# Fitting an antibody to a Flavobacterium integrase

An arginine on a target helix is the landmark of this site, with antibody side chains gathered around its positive charge. The target is a site-specific integrase from an unclassified Flavobacterium, possibly just one domain of it. All structures and outcomes here are computed, and binding has not been measured.

Target sequence: MTNYLKKFQDYLQLERNYSSHTVLAYSKDLLFFQSHLAKHFEEDNLLNVNYNQIRSWIIFLSENEISNTSINRKIASLKAFYKYLLKSKQID

Starting antibody Fv: VH: EVQLVESGGGLVQPGGSLRLSCAASGFTFSRREMHWVRQAPGKGLEWVAYILTSQGLISYADSVKGRFTISADTSKNTAYLQMNSLRAEDTAVYYCARDNVDPYKGFYFDYWGQGTLVTVSS VL: DIQMTQSPSSLSASVGDRVTITCRASQSVANLLAWYQQKPGKAPKLLIYSATSLQSGVPSRFSGSRSGTDFTLTISSLQPEDFATYYCQQSYNFPYTFGQGTKVEIK

Backbone model:
Amino acid sequence: MTNYLKKFQDYLQLERNYSSHTVLAYSKDLLFFQSHLAKHFEEDNLLNVNYNQIRSWIIFLSENEISNTSINRKIASLKAFYKYLLKSKQID
Amino acid sequence: EVQLVESGGGLVQPGGSLRLSCAASGFTFSRREMHWVRQAPGKGLEWVAYILTSQGLISYADSVKGRFTISADTSKNTAYLQMNSLRAEDTAVYYCARDNVDPYKGFYFDYWGQGTLVTVSS
Amino acid sequence: DIQMTQSPSSLSASVGDRVTITCRASQSVANLLAWYQQKPGKAPKLLIYSATSLQSGVPSRFSGSRSGTDFTLTISSLQPEDFATYYCQQSYNFPYTFGQGTKVEIK
Repeated sequence: MTNYLKKFQDYLQLERNYSSHTVLAYSKDLLFFQSHLAKHFEEDNLLNVNYNQIRSWIIFLSENEISNTSINRKIASLKAFYKYLLKSKQID
Repeated sequence: EVQLVESGGGLVQPGGSLRLSCAASGFTFSRREMHWVRQAPGKGLEWVAYILTSQGLISYADSVKGRFTISADTSKNTAYLQMNSLRAEDTAVYYCARDNVDPYKGFYFDYWGQGTLVTVSS
Repeated sequence: DIQMTQSPSSLSASVGDRVTITCRASQSVANLLAWYQQKPGKAPKLLIYSATSLQSGVPSRFSGSRSGTDFTLTISSLQPEDFATYYCQQSYNFPYTFGQGTKVEIK
């Protein structure tokens, strides 16, 4: 687990007071996203994400029979992560 | 059999508008990405726009942003390109193309229509 | 934007020749590169996807390879139907971009 993912996990637990189940779900979503980028884009730094990489992941989830409700929750995990990165000045 | 058929091209004056259609058959349109790619006479290929209606995802080339609008009607298995404020440099054959949906194989255009010619001239 | 620099712009070759076309990306595009064949008045046709994978129905004389950001399309023994223009295309990021094309002509 990369340093920024660990810090995000701590943020969810300590500042947002999220349940352990929610923190685990967000963490798993981000790890799957990171694995997807590494495999298909040869990129493992989530700080450099682009539109096509997010699009690619959404298509991947859709083609693996993940429900729209589940896709929307996984998109929410990404939104929360990048909002956190922006708030903590790790990205622009 | 997968088929893509473009229509709506023609001669138009600068500043005018045209709407292109891409009728698809032989696949489930609602989960497929559709793109428009153009080729000016004697020139290479230029990507224009893309849509995935099931997820509300759209992207445009900078050269057409604010002037062109991509849309789709899944009930008619048809994608559209509304072209406004047309310029001479928009003169091209316009192709619709289907993007691959198997994320393990990457992204590429596995099927293309035959194209429709748009000529923007005074 | 990711620039795709294709070379040569044109070449003349005889039936039976081995033909090599190269394409260089201005940054890493991973394996997200495709090769298309286009004949006059026709739409492009997919030959190679994911840098090295042959599309179904495409003759085995076509092959693709990658070394870093350098990609190569090879035709091992040119046939009469292979005289066409060839384009590479990256799909790593939007806008998708194409090489300028390589016209393969009969000698």

VH and VL denote the binder's heavy and light chains, each numbered sequentially. Every variant is built on the running best and compared with it.

## 1. VL Asn93Asp

Q: VL Asn93, in CDR-L3, rests against target Asn50. What does Asn93Asp do?

A: Predicted binding is essentially unchanged, and the starting design stays. The similarly sized aspartate still rests against Asn50, so this setting seems to tolerate its charge.

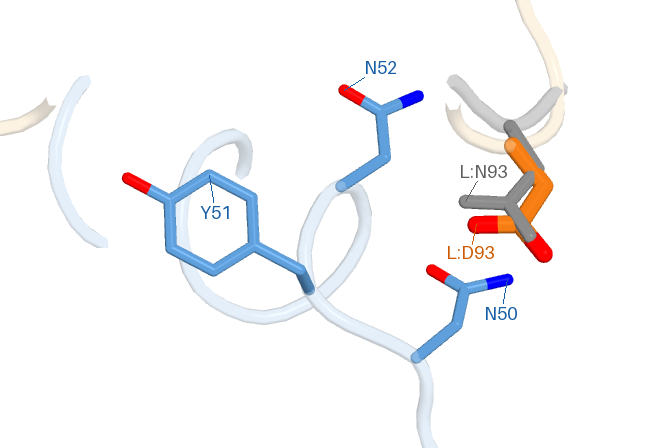
VL Asn93Asp near target Asn50, Tyr51 and Asn52, with the old side chain gray, the new one orange and the target's residues blue. Only one of the repeated predictions is pictured each time, with dashes for its possible hydrogen bonds; the text follows the consensus of the predictions, so the two can differ.

## 2. VH Leu57Gln, VL Phe94Tyr and VL Tyr96Leu

Q: VH Leu57 lies against target Arg55, VL Phe94 touches Tyr51 and Arg55, and VL Tyr96 hydrogen-bonds to Arg55. How do Leu57Gln, Phe94Tyr and Tyr96Leu fare together?

A: The variant ranks far lower and has no reliable placement. Altering so much around the arginine may disrupt its enclosure, but no single substitution can be blamed.

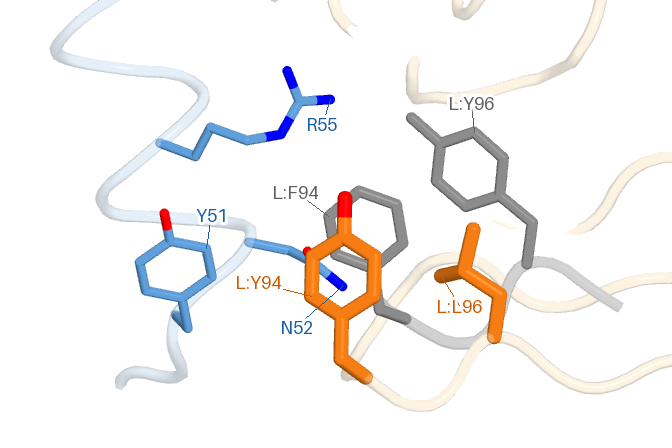
VL Phe94Tyr and Tyr96Leu beside target Tyr51, Asn52 and Arg55.

## 3. VH Tyr50Leu, Leu57Ile and Phe107Leu

Q: VH Tyr50 hydrogen-bonds to target Arg55, VH Leu57 flanks it, and VH Phe107 covers Arg55, Ser56 and Ile59. What follows from Tyr50Leu, Leu57Ile and Phe107Leu?

A: Predicted binding is reduced, and the binder's position becomes uncertain. Losing two aromatic rings and a hydroxyl may loosen the fit, though the effects cannot be separated.

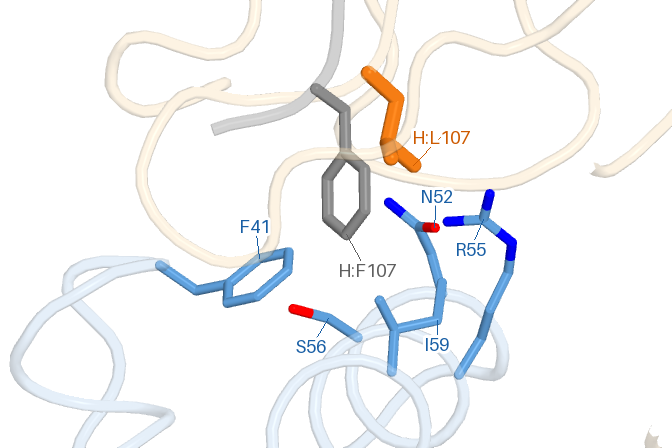
VH Phe107Leu among target Phe41, Asn52, Arg55, Ser56 and Ile59.

## 4. VH Arg32His, VH Asp99Leu and VL Tyr96Phe

Q: VH Arg32 has no steady target contact, VH Asp99 forms a salt bridge with target Arg55, and VL Tyr96 hydrogen-bonds to that arginine. What about Arg32His, Asp99Leu and Tyr96Phe?

A: This variant is expected to be a stronger binder and becomes the running best, carrying all three forward. His32 makes no lasting contact, Leu99 only grazes Arg55, and Phe96 brushes Asn52 and Arg55. VH Tyr50 switches its hydrogen bond from Arg55 to target Tyr51. Burying polar groups costs them their water, so those bonds to the arginine may have repaid little. The credit belongs to the set.

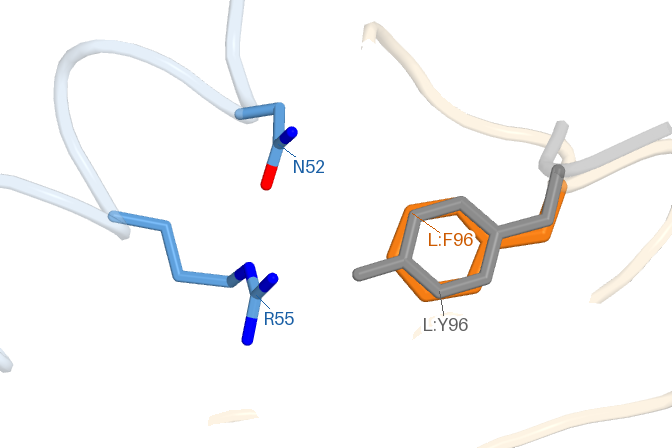
VL Tyr96Phe next to target Asn52 and Arg55.

## 5. VL Asn93Gln

Q: VL Asn93 still rests against target Asn50. What happens with the longer amide of Asn93Gln?

A: The variant ranks about level, so asparagine stays. Glutamine only skims Asn50 and Asn52, suggesting that a similar neutral, polar group can be accommodated without adding anything.

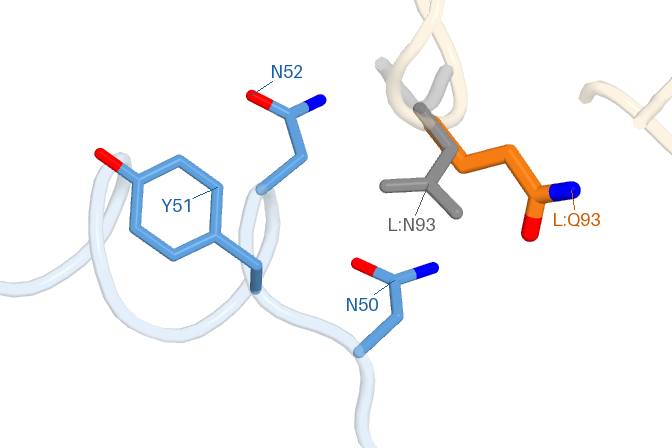
VL Asn93Gln alongside target Asn50, Tyr51 and Asn52.

## 6. VH Leu52Trp, VH Tyr104Val and VL Phe94Gln

Q: VH Leu52 touches target Ile59, VH Tyr104 meets His40 and Phe60, and VL Phe94 spans Tyr51, Asn52 and Arg55. How do Leu52Trp, Tyr104Val and Phe94Gln compare?

A: A weaker binder is expected. Trp52 reaches both Arg55 and Ile59, but Val104 keeps only His40, and Gln94 hardly meets Tyr51 and Arg55. VH Arg31 also loses its salt bridge to target Glu63. The lost aromatic surface may outweigh what tryptophan adds.

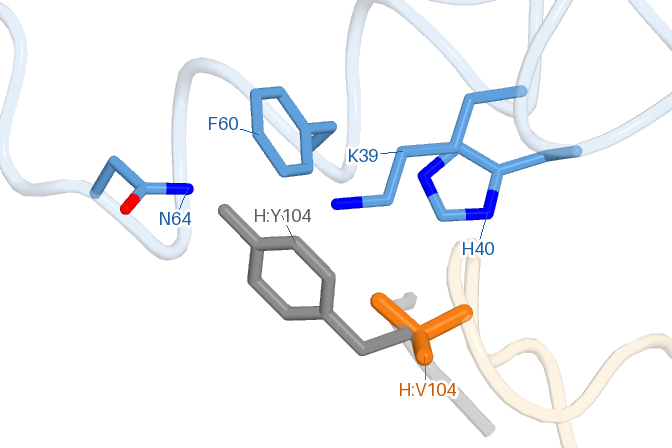
VH Tyr104Val near target Lys39, His40, Phe60 and Asn64.

## 7. VH Leu57Lys

Q: VH Leu57, in CDR-H2, leans on target Arg55. What is the effect of Leu57Lys alone?

A: Predicted binding is greatly reduced, with no dependable arrangement of the complex. Leucine can lie along an arginine's hydrocarbon stem, whereas lysine probably brings like charges together.

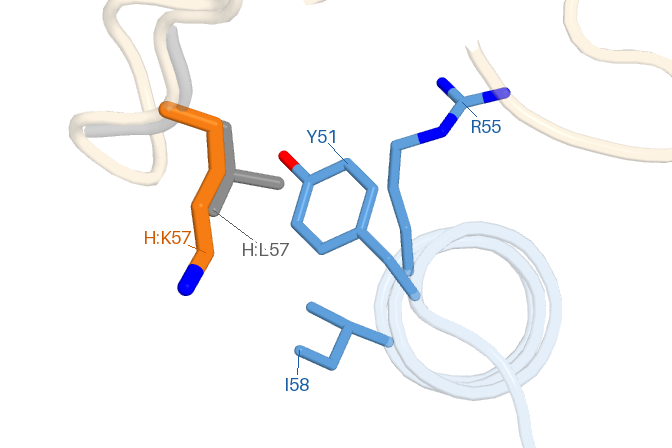
VH Leu57Lys laid onto the earlier design's pose, near target Tyr51, Arg55 and Ile58.

## 8. VH Pro103Asp

Q: VH Pro103, in CDR-H3, sits against target Phe60 and Glu63. Where does Pro103Asp rank?

A: It ranks far lower, and its docking is unresolved. Aspartate would put negative charge beside a glutamate and a nonpolar ring, and removing proline may also loosen the loop.

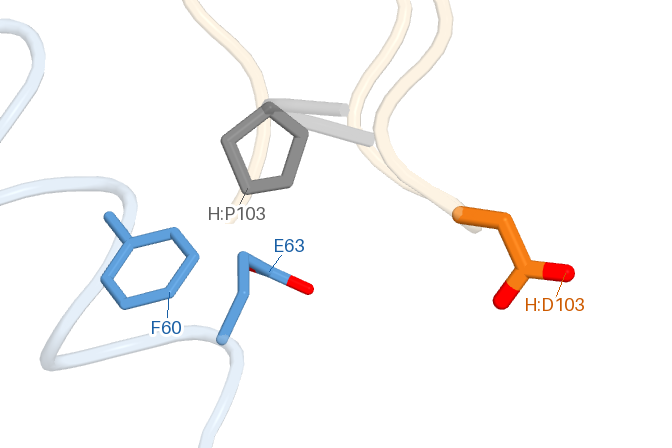
VH Pro103Asp overlaid on the earlier design's pose, beside target Phe60 and Glu63.

## 9. VL Asn93Met

Q: VL Asn93 contacts target Asn50. How does the nonpolar side chain of Asn93Met fare?

A: The variant is expected to be a much weaker binder and cannot be placed with confidence. Methionine may suit this asparagine-rich patch poorly, though one modest lost contact does not explain so large a drop.

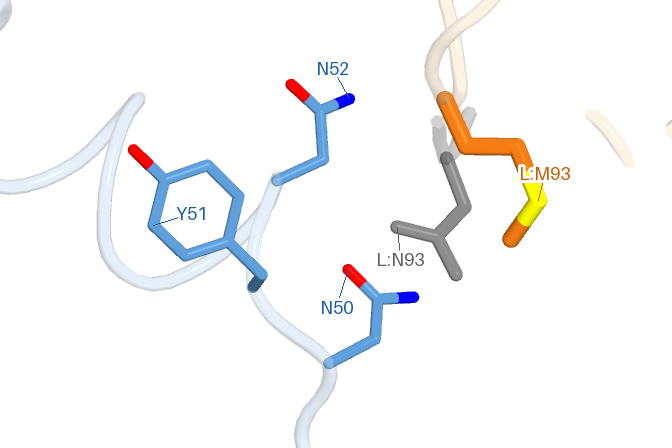
VL Asn93Met with target Asn50, Tyr51 and Asn52.

## 10. VL Ser28Glu

Q: VL Ser28, in CDR-L1, just brushes target Glu42. What does Ser28Glu bring?

A: Predicted binding is sharply reduced, leaving no trustworthy pose. The new carboxylate plausibly repels Glu42 and could disturb that residue's salt bridge with VL Arg66.

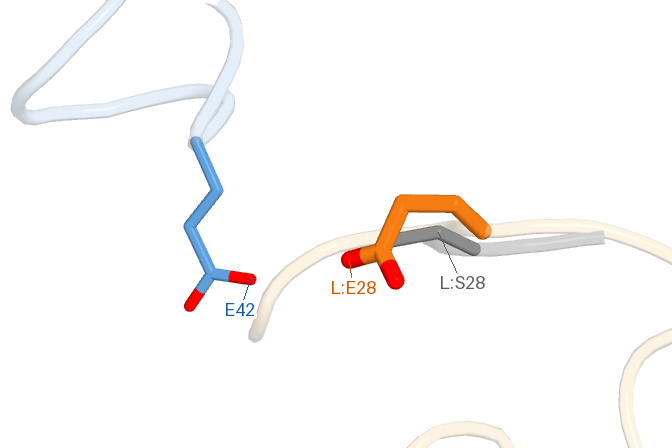
VL Ser28Glu placed on the earlier design's pose, near target Glu42.

## 11. VL Tyr92Leu

Q: VL Tyr92 lies against target Phe41 and hydrogen-bonds to its backbone and to Gln53, while its own backbone bonds to Asn52. What comes of Tyr92Leu?

A: The variant ranks much lower, with no settled binding mode. Leucine has neither the ring nor the hydroxyl, so it probably gives up both packing and polar anchoring.

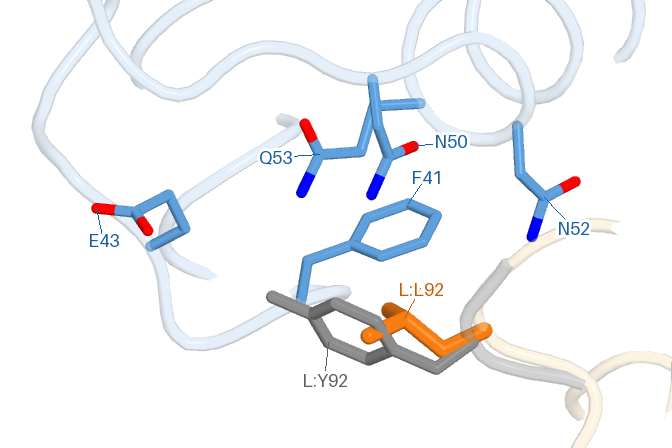
VL Tyr92Leu laid onto the earlier design's pose, among target Phe41, Asn50, Asn52 and Gln53.

## 12. VL Phe94Lys

Q: VL Phe94 presses against target Tyr51, Asn52 and Arg55. What does Phe94Lys change?

A: A far weaker binder is expected, and its orientation is unclear. Lysine likely sacrifices a broad nonpolar face while adding positive charge near Arg55.

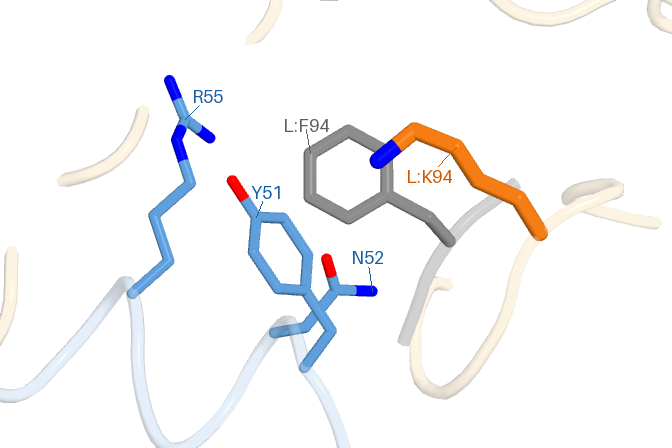
VL Phe94Lys beside target Tyr51, Asn52 and Arg55.

## 13. VL Asn93Asp

Q: VL Asn93 remains against target Asn50. What does Asn93Asp do on the running best from variant 4?

A: Predicted binding is greatly reduced, and no convincing pose emerges. The same substitution makes no real difference in the starting design, so its effect appears to depend on the rest of the binder. The contacts do not show why.

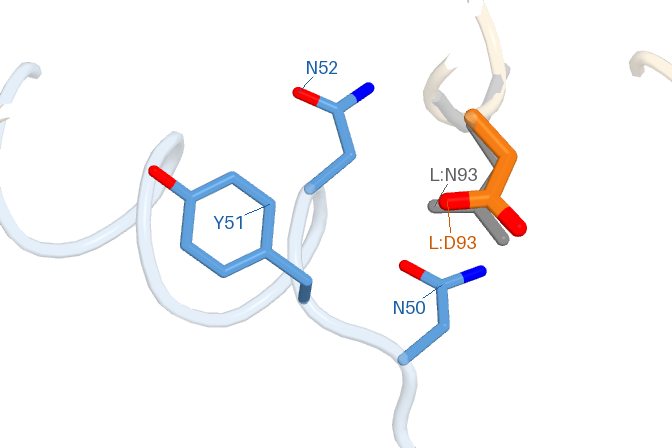
VL Asn93Asp overlaid on the earlier design's pose, near target Asn50, Tyr51 and Asn52.

## 14. VH Arg31Ile

Q: VH Arg31, in CDR-H1, forms a salt bridge with target Glu63. How does Arg31Ile compare?

A: It ranks far lower and lacks a reliable placement. Isoleucine offers neither charge nor side-chain hydrogen bonds, which probably leaves this polar end of the site poorly matched.

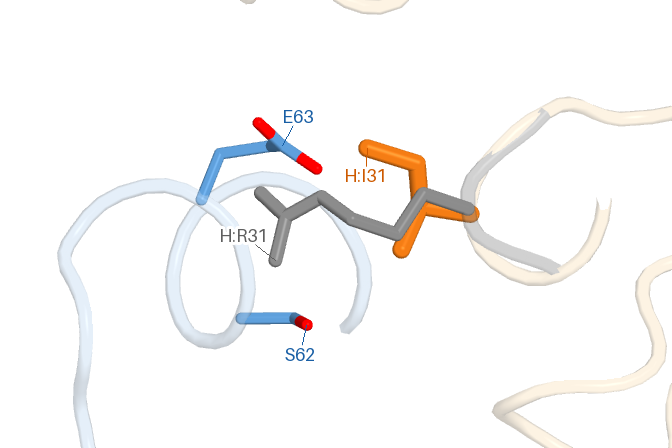
VH Arg31Ile set onto the earlier design's pose, beside target Ser62 and Glu63.

## 15. VL Tyr92Phe

Q: VL Tyr92 contacts target Phe41 and hydrogen-bonds to the Phe41 backbone, Asn52 and Gln53. What happens when Tyr92Phe removes only its hydroxyl?

A: The variant is expected to be a much weaker binder, with its position left in doubt. Together with the leucine result, this suggests that the hydroxyl's hydrogen bonds matter and that a ring alone is insufficient.

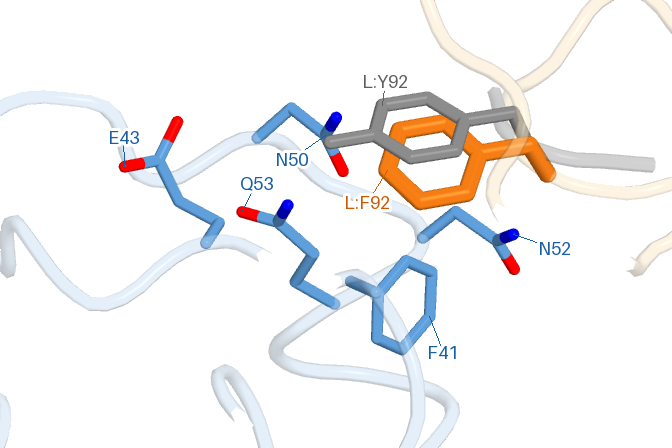
VL Tyr92Phe laid onto the earlier design's pose, among target Phe41, Asn50, Asn52 and Gln53.

## 16. VH Glu33Ser

Q: VH Glu33, in CDR-H1, makes a salt bridge with target Arg55. What follows from Glu33Ser?

A: Predicted binding is improved, and Ser33 joins the running best. The pose shifts, with serine resting against target Ile59. VH Arg31 trades its Glu63 salt bridge for backbone hydrogen bonds with Ser62 and Glu63 and a contact with Glu65. VH Tyr50 lets go of Tyr51 and Arg55. A small, uncharged side chain may allow the loop to settle more snugly against the helix.

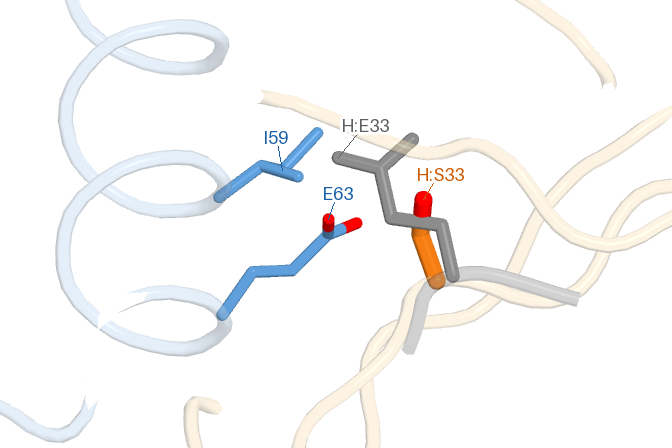
VH Glu33Ser near target Ile59 and Glu63, with the old binder laid onto the new pose.

## 17. VL Asn93Tyr

Q: In the shifted pose, VL Asn93 touches target Asn52 and hydrogen-bonds to it. How does Asn93Tyr fare?

A: The variant ranks lower, so asparagine stays. Tyrosine hydrogen-bonds to Asn50 instead and lies against Asn50, Asn52 and Gln53. Elsewhere, VH Arg31 loses target Glu65 and VH Val101 loses Ile59. The bulky ring may gain local contact at the expense of the wider fit.

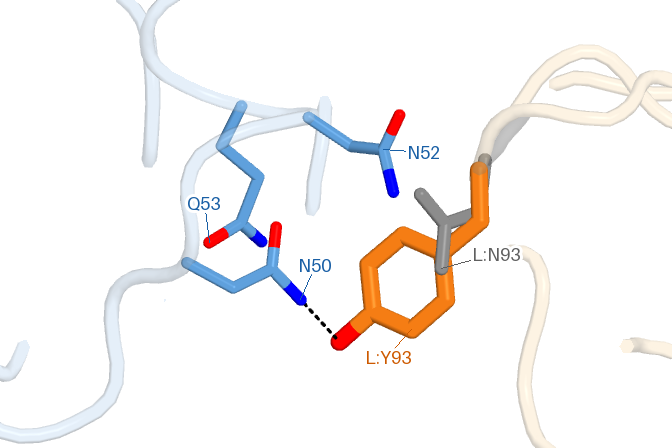
VL Asn93Tyr with target Asn50, Asn52 and Gln53.

## 18. VH Phe107Tyr

Q: VH Phe107, in CDR-H3, now nestles against target His36, His40, Phe41 and Ser56. What does Phe107Tyr do?

A: This variant is expected to be a stronger binder and becomes the running best. Tyrosine stays against His36, Phe41 and Ser56 and adds hydrogen bonds to His36 and the Ser56 backbone. VH Arg31 and VH Gln55 gain hydrogen bonds to target Asn68 and Asn72, respectively, while a few packing contacts lapse. The hydroxyl probably helps because polar partners lie within its reach.

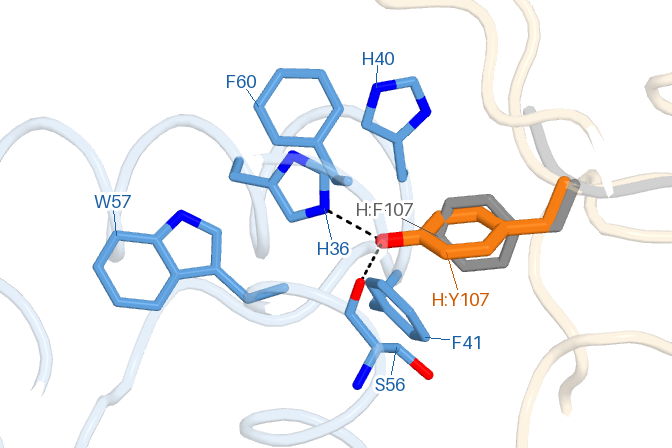
VH Phe107Tyr among target His36, His40, Phe41, Ser56 and Phe60.

## What the predictions favor

The best design overall is variant 18, which ranks far higher than the start and has a confidently predicted interface. It carries VH Arg32His, Glu33Ser, Asp99Leu and Phe107Tyr, plus VL Tyr96Phe.

Final design: VH: EVQLVESGGGLVQPGGSLRLSCAASGFTFSRHSMHWVRQAPGKGLEWVAYILTSQGLISYADSVKGRFTISADTSKNTAYLQMNSLRAEDTAVYYCARLNVDPYKGYYFDYWGQGTLVTVSS VL: DIQMTQSPSSLSASVGDRVTITCRASQSVANLLAWYQQKPGKAPKLLIYSATSLQSGVPSRFSGSRSGTDFTLTISSLQPEDFATYYCQQSYNFPFTFGQGTKVEIK

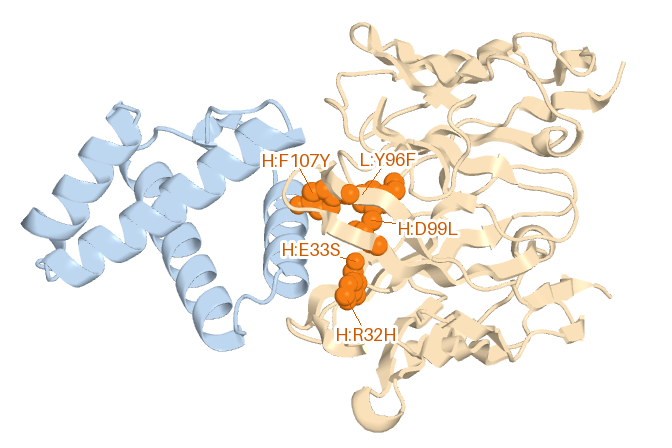
The whole final complex, target pale blue and binder pale orange, with side chains that differ from the start as orange spheres.

The predictions favor tyrosines at VL 92 and VH 107, where the rings meet target Phe41 and the hydroxyls find hydrogen-bond partners. They favor nonpolar side chains along the central helix: VH Leu57 against Arg55 and Ile58, VH Pro103 against Phe60, and VL Phe94 against Asn52 and Ile59. A small serine suits VH 33. At the polar margins, VH Arg31 bonds around target Ser62 and Asn68, and VL Asn93 supplies a compact amide for Asn52.

Substitutions to avoid include lysine near target Arg55, acidic groups near Glu42 or Glu63, and methionine, tyrosine or, in some backgrounds, aspartate at VL 93. Arg55 itself does not appear to need an acidic partner, since the best design gives up both starting salt bridges to it.